The target was a DUF86 domain-containing protein from a Candidatus Diapherotrites archaeon.

Target sequence: MTRDESLYISEILEQIELIQASVKGRQKTDFVKDLNLRDATIRRIEVIGEAAKSISEKTKAKHPKVSWKEISGTRDVLIHAYFGVDLNILWNIIKADLPLLKQQMKKIKEEQERL

Starting binder sequence: SDAAERARDLRIFLKYQRRASAFSDELARRHGPVNIGFVKLPILAVISKKIRERRRRRRRGDDDDDDDDDEEREYEREFERRLRERRERYFDRR

This is the structural model for those sequences.
Amino acid sequence: MTRDESLYISEILEQIELIQASVKGRQKTDFVKDLNLRDATIRRIEVIGEAAKSISEKTKAKHPKVSWKEISGTRDVLIHAYFGVDLNILWNIIKADLPLLKQQMKKIKEEQERL
Amino acid sequence: SDAAERARDLRIFLKYQRRASAFSDELARRHGPVNIGFVKLPILAVISKKIRERRRRRRRGDDDDDDDDDEEREYEREFERRLRERRERYFDRR
């Protein structure tokens, strides 16, 4: 059980790192202009959301500041909303939410890897 | 025209985007660092969906301009429902 959940947490971390690498050195205006970058970022956020669905309710209860329900529901929102999604929101997710989520996931992973 | 329709749709969306941002700012003040963008995304997605549905109806010729006030009331109702759900989740404890 803990080992399986560790795989989902690692997947979330990996996707965050891939998004961060893809925007390294870029400004919001670069992100807005690059359709392939936007599409790839949206799909990686969807992978993050799917992985978050598999995290146990016990773990989620220990970390209530993580917006589990919103993150887990991202795929359903993004499937229909890409055309109308505010690019400012996506950029804010990249620059603020993902660093916070990365920190949060690392904390959970350390808890599960007890010394 | 197409440009005028896009400008109207953008104006509507930006109105709700500012209100969602005000909510997420309040959330951050009360709870500390939270996943603000992930919180705002589903609130605004309902508006985007409704705008898309309206554009689809207009292309078919099913609407006229007199229905704009009714559609904005629908946007408002759905937005407030999503906002109320988030207030209950993050501010109300039972």
């Amino acid at each position: 059980m803990t080992r399986d959940e560790s795989l989902y947490i690692s997947e979330i971390l990996e996707q965050i790192e891939l998004i961060q690498a893809s925007v390294k050195g870029r400004q919001k205006t670069d992100f807005v202009k690059d359709l392939n970058l936007r599409d790839a970022t949206i799909r990686r956020i969807e992978v993050i959301g799917e992985a978050a669905k598999s995290i146990s309710e016990k773990t989620k209860a220990k970390h209530p500041k993580v917006s589990w329900k919103e993150i887990s529901g991202t795929r359903d929102v993004l499937i229909h909303a890409y055309f109308g999604v505010d690019l400012n929101i996506l950029w804010n997710i990249i620059k603020a939410d993902l660093p916070l989520l990365k920190q949060q996931m690392k904390k959970i992973k350390e808890e599960q890897e007890r010394l | 025209s197409d440009a005028a329709e896009r400008a109207r749709d953008l104006r509507i969306f930006l109105k709700y985007q500012r209100r969602a941002s005000a909510f997420s700012d309040e959330l951050a003040r009360r709870h500390g660092p939270v996943n603000i963008g992930f919180v705002k995304l589903p609130i605004l997605a309902v508006i985007s969906k409704k705008i898309r549905e309206r554009r689809r109806r207009r292309r078919r010729g099913d609407d006229d301009d007199d229905d704009d006030d009714d559609e904005e009331r629908e946007y408002e109702r759905e937005f407030e429902r999503r906002l109320r759900e988030r207030r209950e989740r993050y501010f109300d404890r039972r």

Every structure and binding outcome described here came from prediction, and none was measured.

The first mutant was Lys40Arg, in the binder's second helix, where the lysine only grazed target Asn92. It scored below the starting design, which remained the template, the design on which the next substitution was made. The mutant could not be placed on the target with confidence. Arginine kept the positive charge, and so faint an original contact did little to explain the loss.

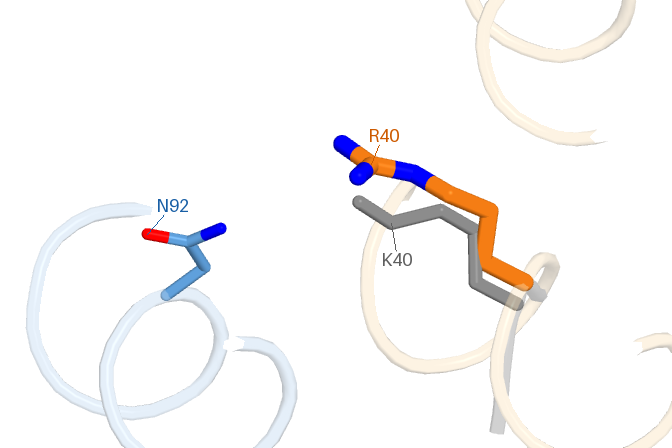
Lys40Arg beside target Asn92, with the old side chain in gray, the new one in orange and the target in blue. The close-ups each come from a single predicted structure, whose polar contacts are dashed; a bond that most other predictions lack is treated as absent in the text.

Val34Trp changed a binder loop residue that brushed target Lys65, Asp97 and Leu100. Predicted affinity fell sharply, and no reliable binding mode emerged. The large indole ring may have been too much for a loop lying so near the target.

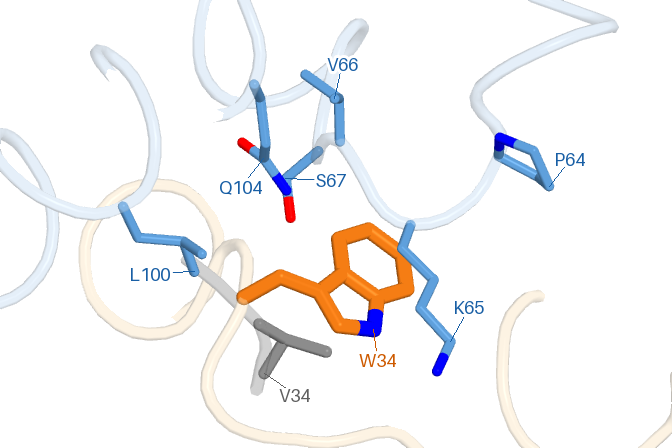
Val34Trp laid onto the template's pose, near target Lys65, Ser67 and Leu100.

Binder Leu41, in the second helix, rested against a hydrophobic patch formed by target Val77, Leu78 and Ile89. The mutant Leu41Phe was far inferior by the score, with an uncertain placement. Both residues are nonpolar, so the likely trouble was shape: a broad, rigid ring may not have fitted where the branched leucine did.

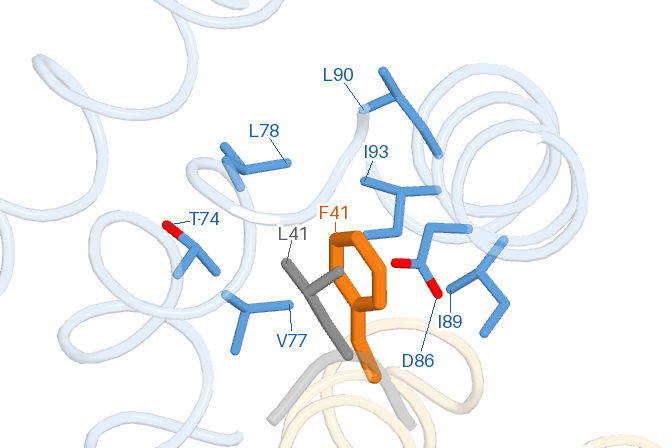
Leu41Phe among target Val77, Leu78, Ile89 and Ile93.

Tyr90Asp replaced a tyrosine in the binder's third helix that hydrogen-bonded to target Ser67 and Glu70 and also lay against Glu70. The predicted effect was negative, and the complex became ill defined. Aspartate probably lacked the reach for those bonds, and it would have brought a negative charge toward the glutamate.

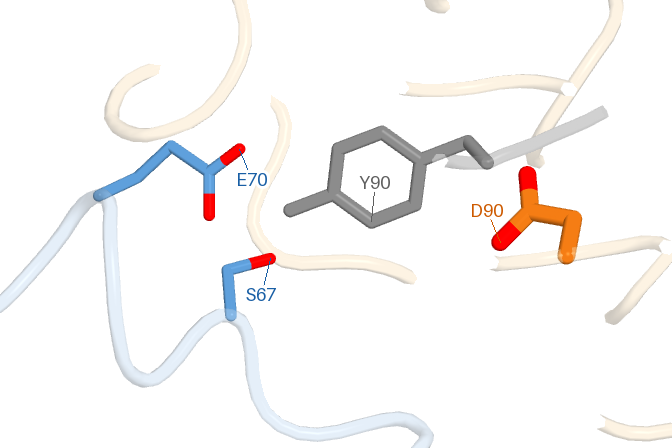
Tyr90Asp with target Ser67 and Glu70.

Phe38Val/Arg52Lys altered the second helix at both ends. Binder Phe38 nestled among target Ile45, Ile71, Ile93, Asp97 and Leu98, with its backbone hydrogen-bonded to Asp97, while binder Arg52 lay against target His80 and bonded to its backbone. The mutant scored far below the template and had no dependable pose. Valine would have left much of the pocket empty, though the lysine could have shared the blame.

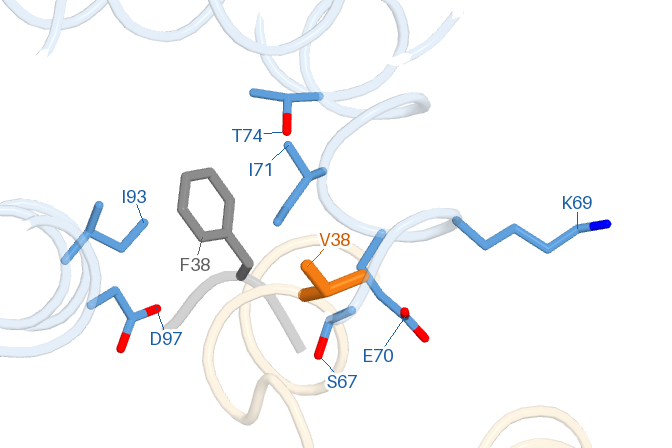
Phe38Val laid onto the template's pose, near target Ile71, Thr74, Ile93 and Asp97.

In Lys15Arg/Asn35Ser, the binder's first-helix lysine had no steady contact with the target, whereas its loop asparagine touched target Ser67 and hydrogen-bonded to both its side chain and its backbone. Predicted affinity fell, and the binding mode was left unresolved. Serine may have been too short to keep those bonds, but the two substitutions were not tested apart.

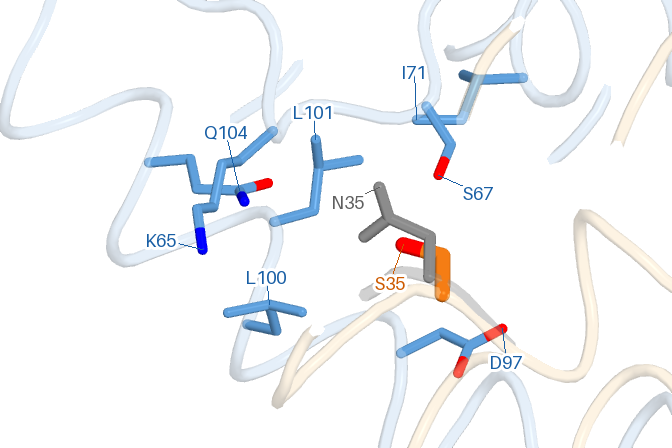
Asn35Ser near target Ser67, Asp97 and Gln104.

Phe38Ile returned to the binder ring that sat among target Ile45, Ile71, Ile93 and Leu98. The predicted effect was strongly negative, with no trustworthy complex. Being hydrophobic was apparently not enough. Isoleucine is smaller and branches right beside the backbone, so it probably could not fill the space the ring had occupied.

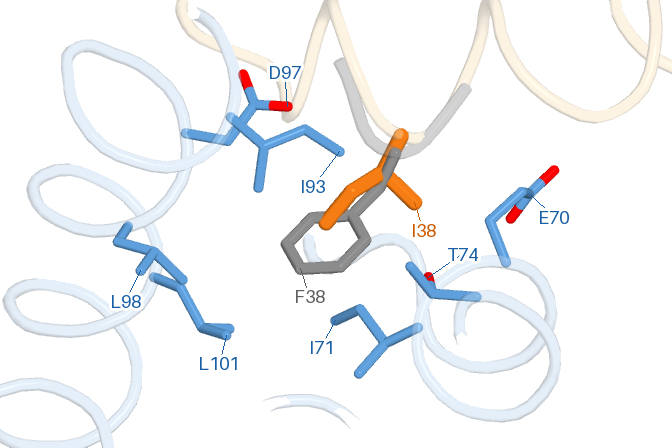
Phe38Ile facing target Ile71, Ile93, Asp97 and Leu98.

Phe38Leu offered the same target pocket a side chain that branches one carbon farther out. This mutant was inferior by the score, though by less than the isoleucine, and its placement was also uncertain. Leucine perhaps mimicked the base of the ring more closely, but the results at this position suggested a need for the full size and flat shape of phenylalanine.

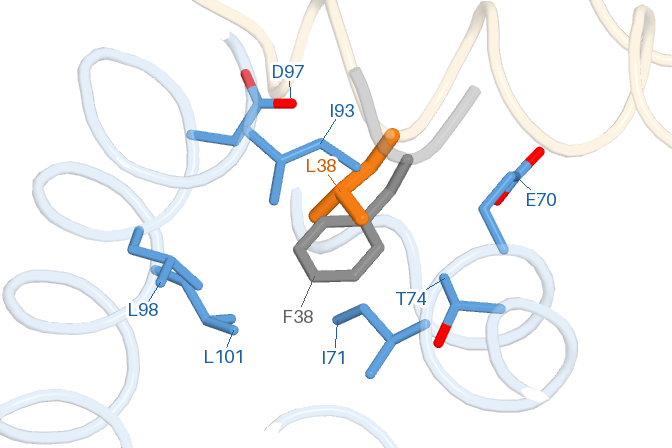
Phe38Leu facing target Ile71, Thr74, Ile93 and Leu98.

Leu41Tyr/Arg86Gln replaced the binder leucine on target Val77, Leu78 and Ile89, along with a third-helix arginine that formed a salt bridge with target Glu70. Predicted affinity fell steeply, and no convincing pose was found. A ring at position 41 had already fared badly alone, so the tyrosine might have sufficed to explain this. The cost of removing the arginine's charge could not be separated out.

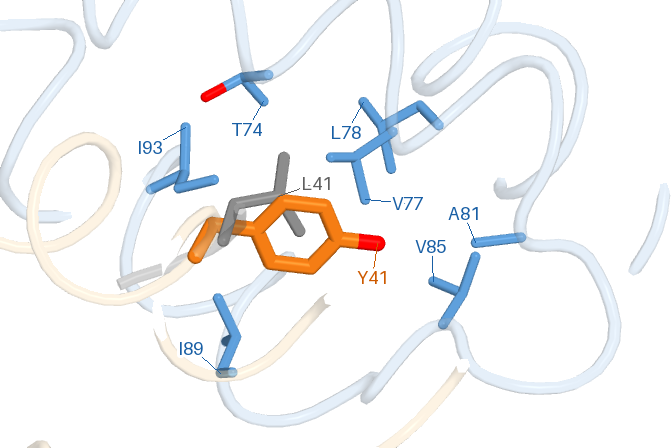
Leu41Tyr near target Val77, Leu78, Ala81 and Ile89.

Binder Ile36, at the start of the second helix, hydrogen-bonded to target Asp97 through its backbone. With Ile36Leu, predicted affinity was essentially unchanged, and the starting design stayed as the template. Leucine kept the same bond, as one would expect of a contact that did not use the side chain.

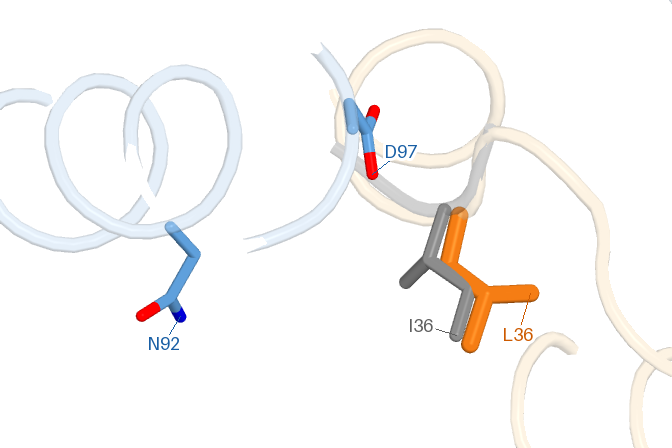
Ile36Leu near target Asn92 and Asp97.

Pro33Met exchanged a binder loop proline that leaned on target Leu100. It scored about level with the template and was not kept. The methionine lay against target Ser67 instead, while binder Asn35 stopped packing on that serine and gained a bond to it through its own backbone. The loop seemed to have traded contacts of similar worth.

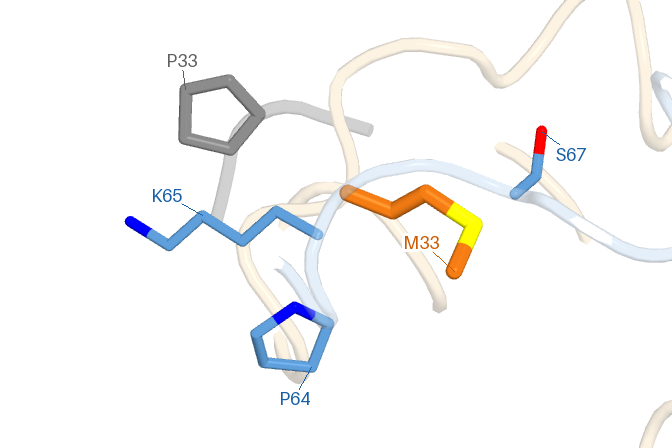
Pro33Met near target Pro64, Lys65 and Ser67, with the old binder laid onto the new pose.

Asn35Gln added one methylene to the binder loop residue that touched and hydrogen-bonded to target Ser67. Predicted affinity rose, and this mutant became the template. Glutamine kept the bonds to Ser67, added one to target Gln104 and packed against target Ile71 and Asp97. Farther along, binder Ile51 met target Phe83, while binder Leu44 eased away from target Ile89. The longer amide probably bridged partners that asparagine could not span, which also fitted the poor showing of the mutant carrying serine here.

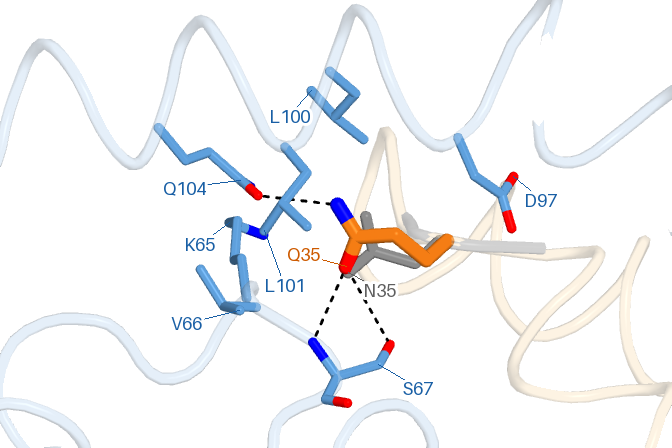
Asn35Gln among target Ser67, Asp97, Leu101 and Gln104.

Leu10Arg lay in the binder's first helix, where the leucine made no lasting contact with the target. The mutant was superior by the score and took over as the template. The arginine made no lasting contact either, so the interface offered no explanation for the gain.

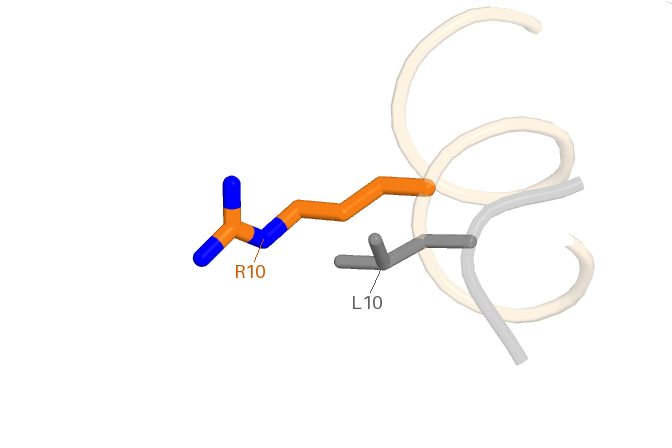
Leu10Arg, with no target residue close enough to be drawn.

Gly37Leu put a side chain on a binder glycine, early in the second helix, whose backbone hydrogen-bonded to target Asp97. It scored far below the template, and the prediction no longer settled on a binding mode. Glycine probably let the helix approach closely enough for its backbone to reach the aspartate, leaving no room for leucine.

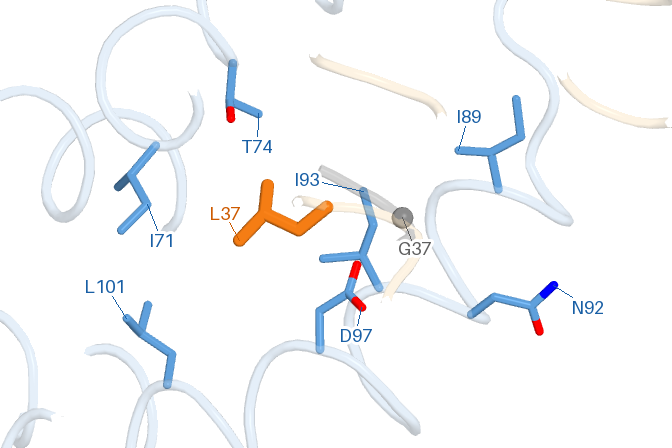
Gly37Leu near target Asn92, Ile93 and Asp97.

Arg89Glu reversed a charge in the binder's third helix. The arginine lay against target Lys69 and Glu70, forming a salt bridge with the glutamate but sitting close to the like charge of the lysine. The predicted effect was negative. The new glutamate did pair with Lys69, but the contacts with Glu70 were gone. A bridge to Glu70 was apparently worth more, and an acid so near it may also have been repelled.

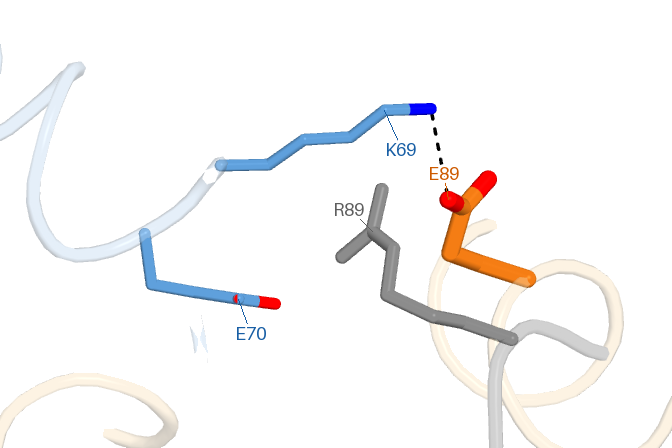
Arg89Glu beside target Lys69 and Glu70.

Leu41Ala trimmed the binder side chain that covered target Val77, Leu78 and Ile89. Predicted affinity fell. The binder still docked, but alanine only skimmed Val77 and Ile89 and no longer reached Leu78. Together with the aromatic substitutions, this suggested a site sized for leucine, where a methyl group buried too little and a ring did not fit.

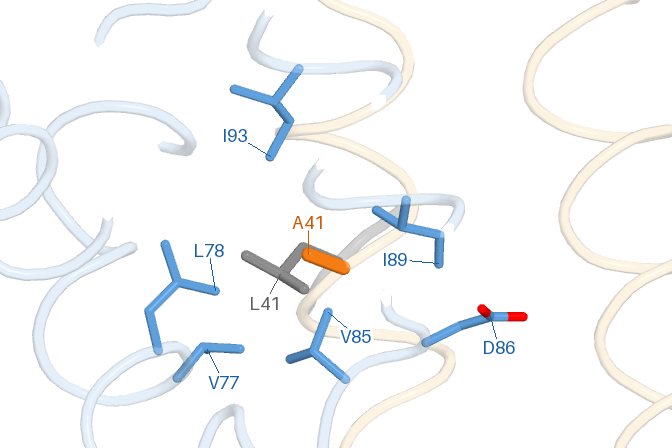
Leu41Ala opposite target Val77, Leu78 and Ile89.

Leu44Phe/Arg86Leu changed a second-helix binder leucine, by then only just touching target Ile89, and the binder arginine that bridged to target Glu70. The pair was inferior by the score. Phenylalanine packed on Ile89 and the new leucine on Glu70, but the salt bridge was lost. Binder Arg52 gained packing on target Tyr82, while binder Leu41 drew away from target Leu78, and binder Arg89 and Tyr90 stopped packing on Glu70. The added nonpolar contact seemingly did not repay these losses, though neither substitution could be singled out.

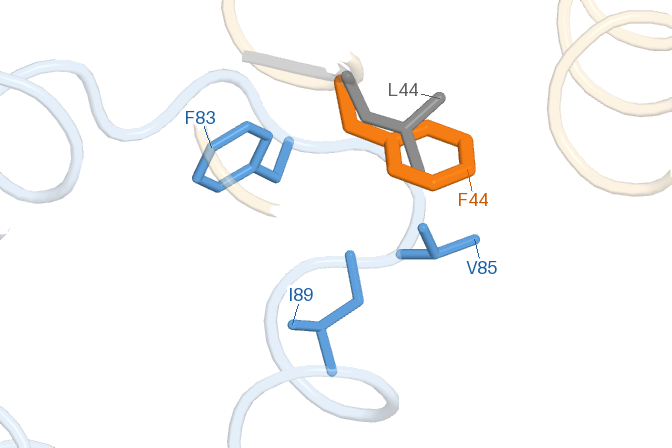
Leu44Phe near target Phe83, Val85 and Ile89.

Phe13Tyr/Ser48Gln involved a first-helix binder ring resting on target Val85 and a second-helix serine in faint contact with target Tyr82. The mutant scored above the template and replaced it. Tyrosine lay against target Asp86 and hydrogen-bonded to it, and glutamine touched target Gly84 and bonded to its backbone, although binder Arg89 lost its packing on target Glu70. The added hydroxyl and the longer amide each found a polar partner on this target loop, so either or both may have helped.

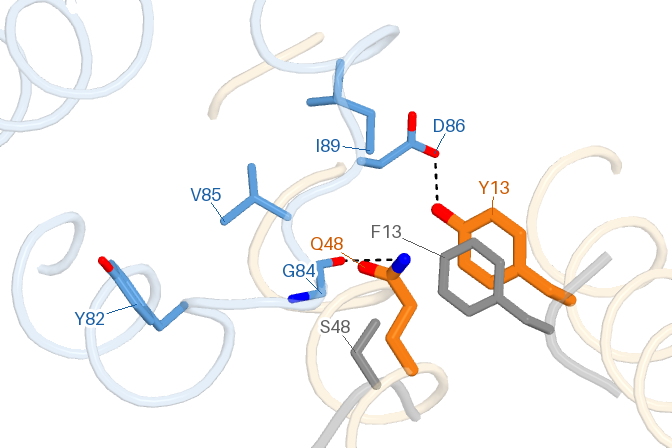
Phe13Tyr/Ser48Gln along target Tyr82, Gly84, Val85 and Asp86.

In Gln17Arg/Ile36Phe, the binder's first-helix glutamine had been hydrogen-bonded to target Asp86, and the isoleucine had held target Asp97 through its backbone. Predicted affinity rose, and both substitutions were carried forward. Arginine formed a salt bridge with Asp86, while phenylalanine simply kept the backbone bond. Binder Gln35 swapped its side-chain bond with the hydroxyl of target Ser67 for one through its own backbone and gained packing on target Leu101, and binder Arg52 left target Phe83. The new charge pair was a plausible source of the gain, but it was not tested alone.

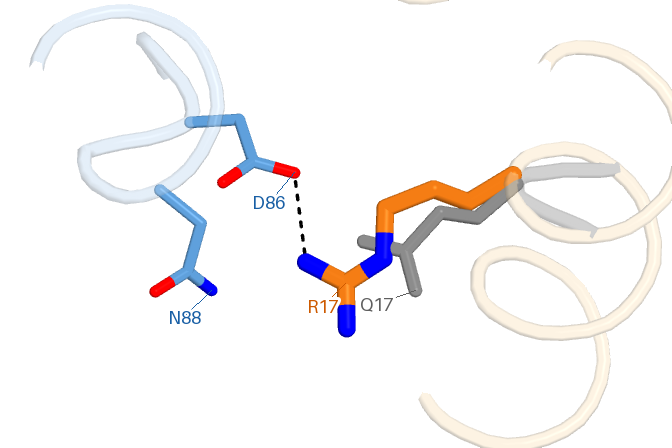
Gln17Arg near target Asp86 and Asn88.

That mutant was the best design overall, carrying Leu10Arg/Phe13Tyr/Gln17Arg/Asn35Gln/Ile36Phe/Ser48Gln. It scored far above the starting design, and its interface was predicted with confidence.

Final binder sequence: SDAAERARDRRIYLKYRRRASAFSDELARRHGPVQFGFVKLPILAVIQKKIRERRRRRRRGDDDDDDDDDEEREYEREFERRLRERRERYFDRR

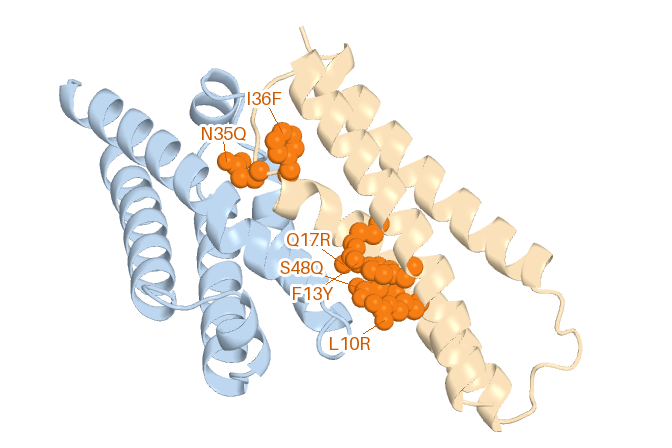
The final complex, with the target in pale blue, the binder in pale orange and the side chains that differ from the start as orange spheres.

The predictions favored a binder anchored by its second helix, with phenylalanine at 38 in the pocket around target Ile45, Ile71, Ile93 and Leu98, and leucine at 41 on target Val77, Leu78 and Ile89. The backbone of binder residues 36 to 38 held target Asp97, with glycine preferred at 37 and some freedom of side chain at 36.

Around that core, they favored polar side chains with enough reach. Binder Gln35 spanned target Ser67 and Gln104, binder Tyr13 and Arg17 met target Asp86, and binder Gln48 bonded to the backbone of target Gly84, although the latter three were only introduced in pairs of substitutions. Binder Arg86, Arg89 and Tyr90 gave target Glu70 positive charge and a hydrogen-bond donor. Arginine was also preferred at binder position 10, for no visible reason.

The binder changes to avoid, by these predictions, were bulky side chains at 34 or 37, smaller aliphatic ones at 38, a ring or an alanine at 41, arginine at 40, and acids at 89 or 90, facing target Glu70.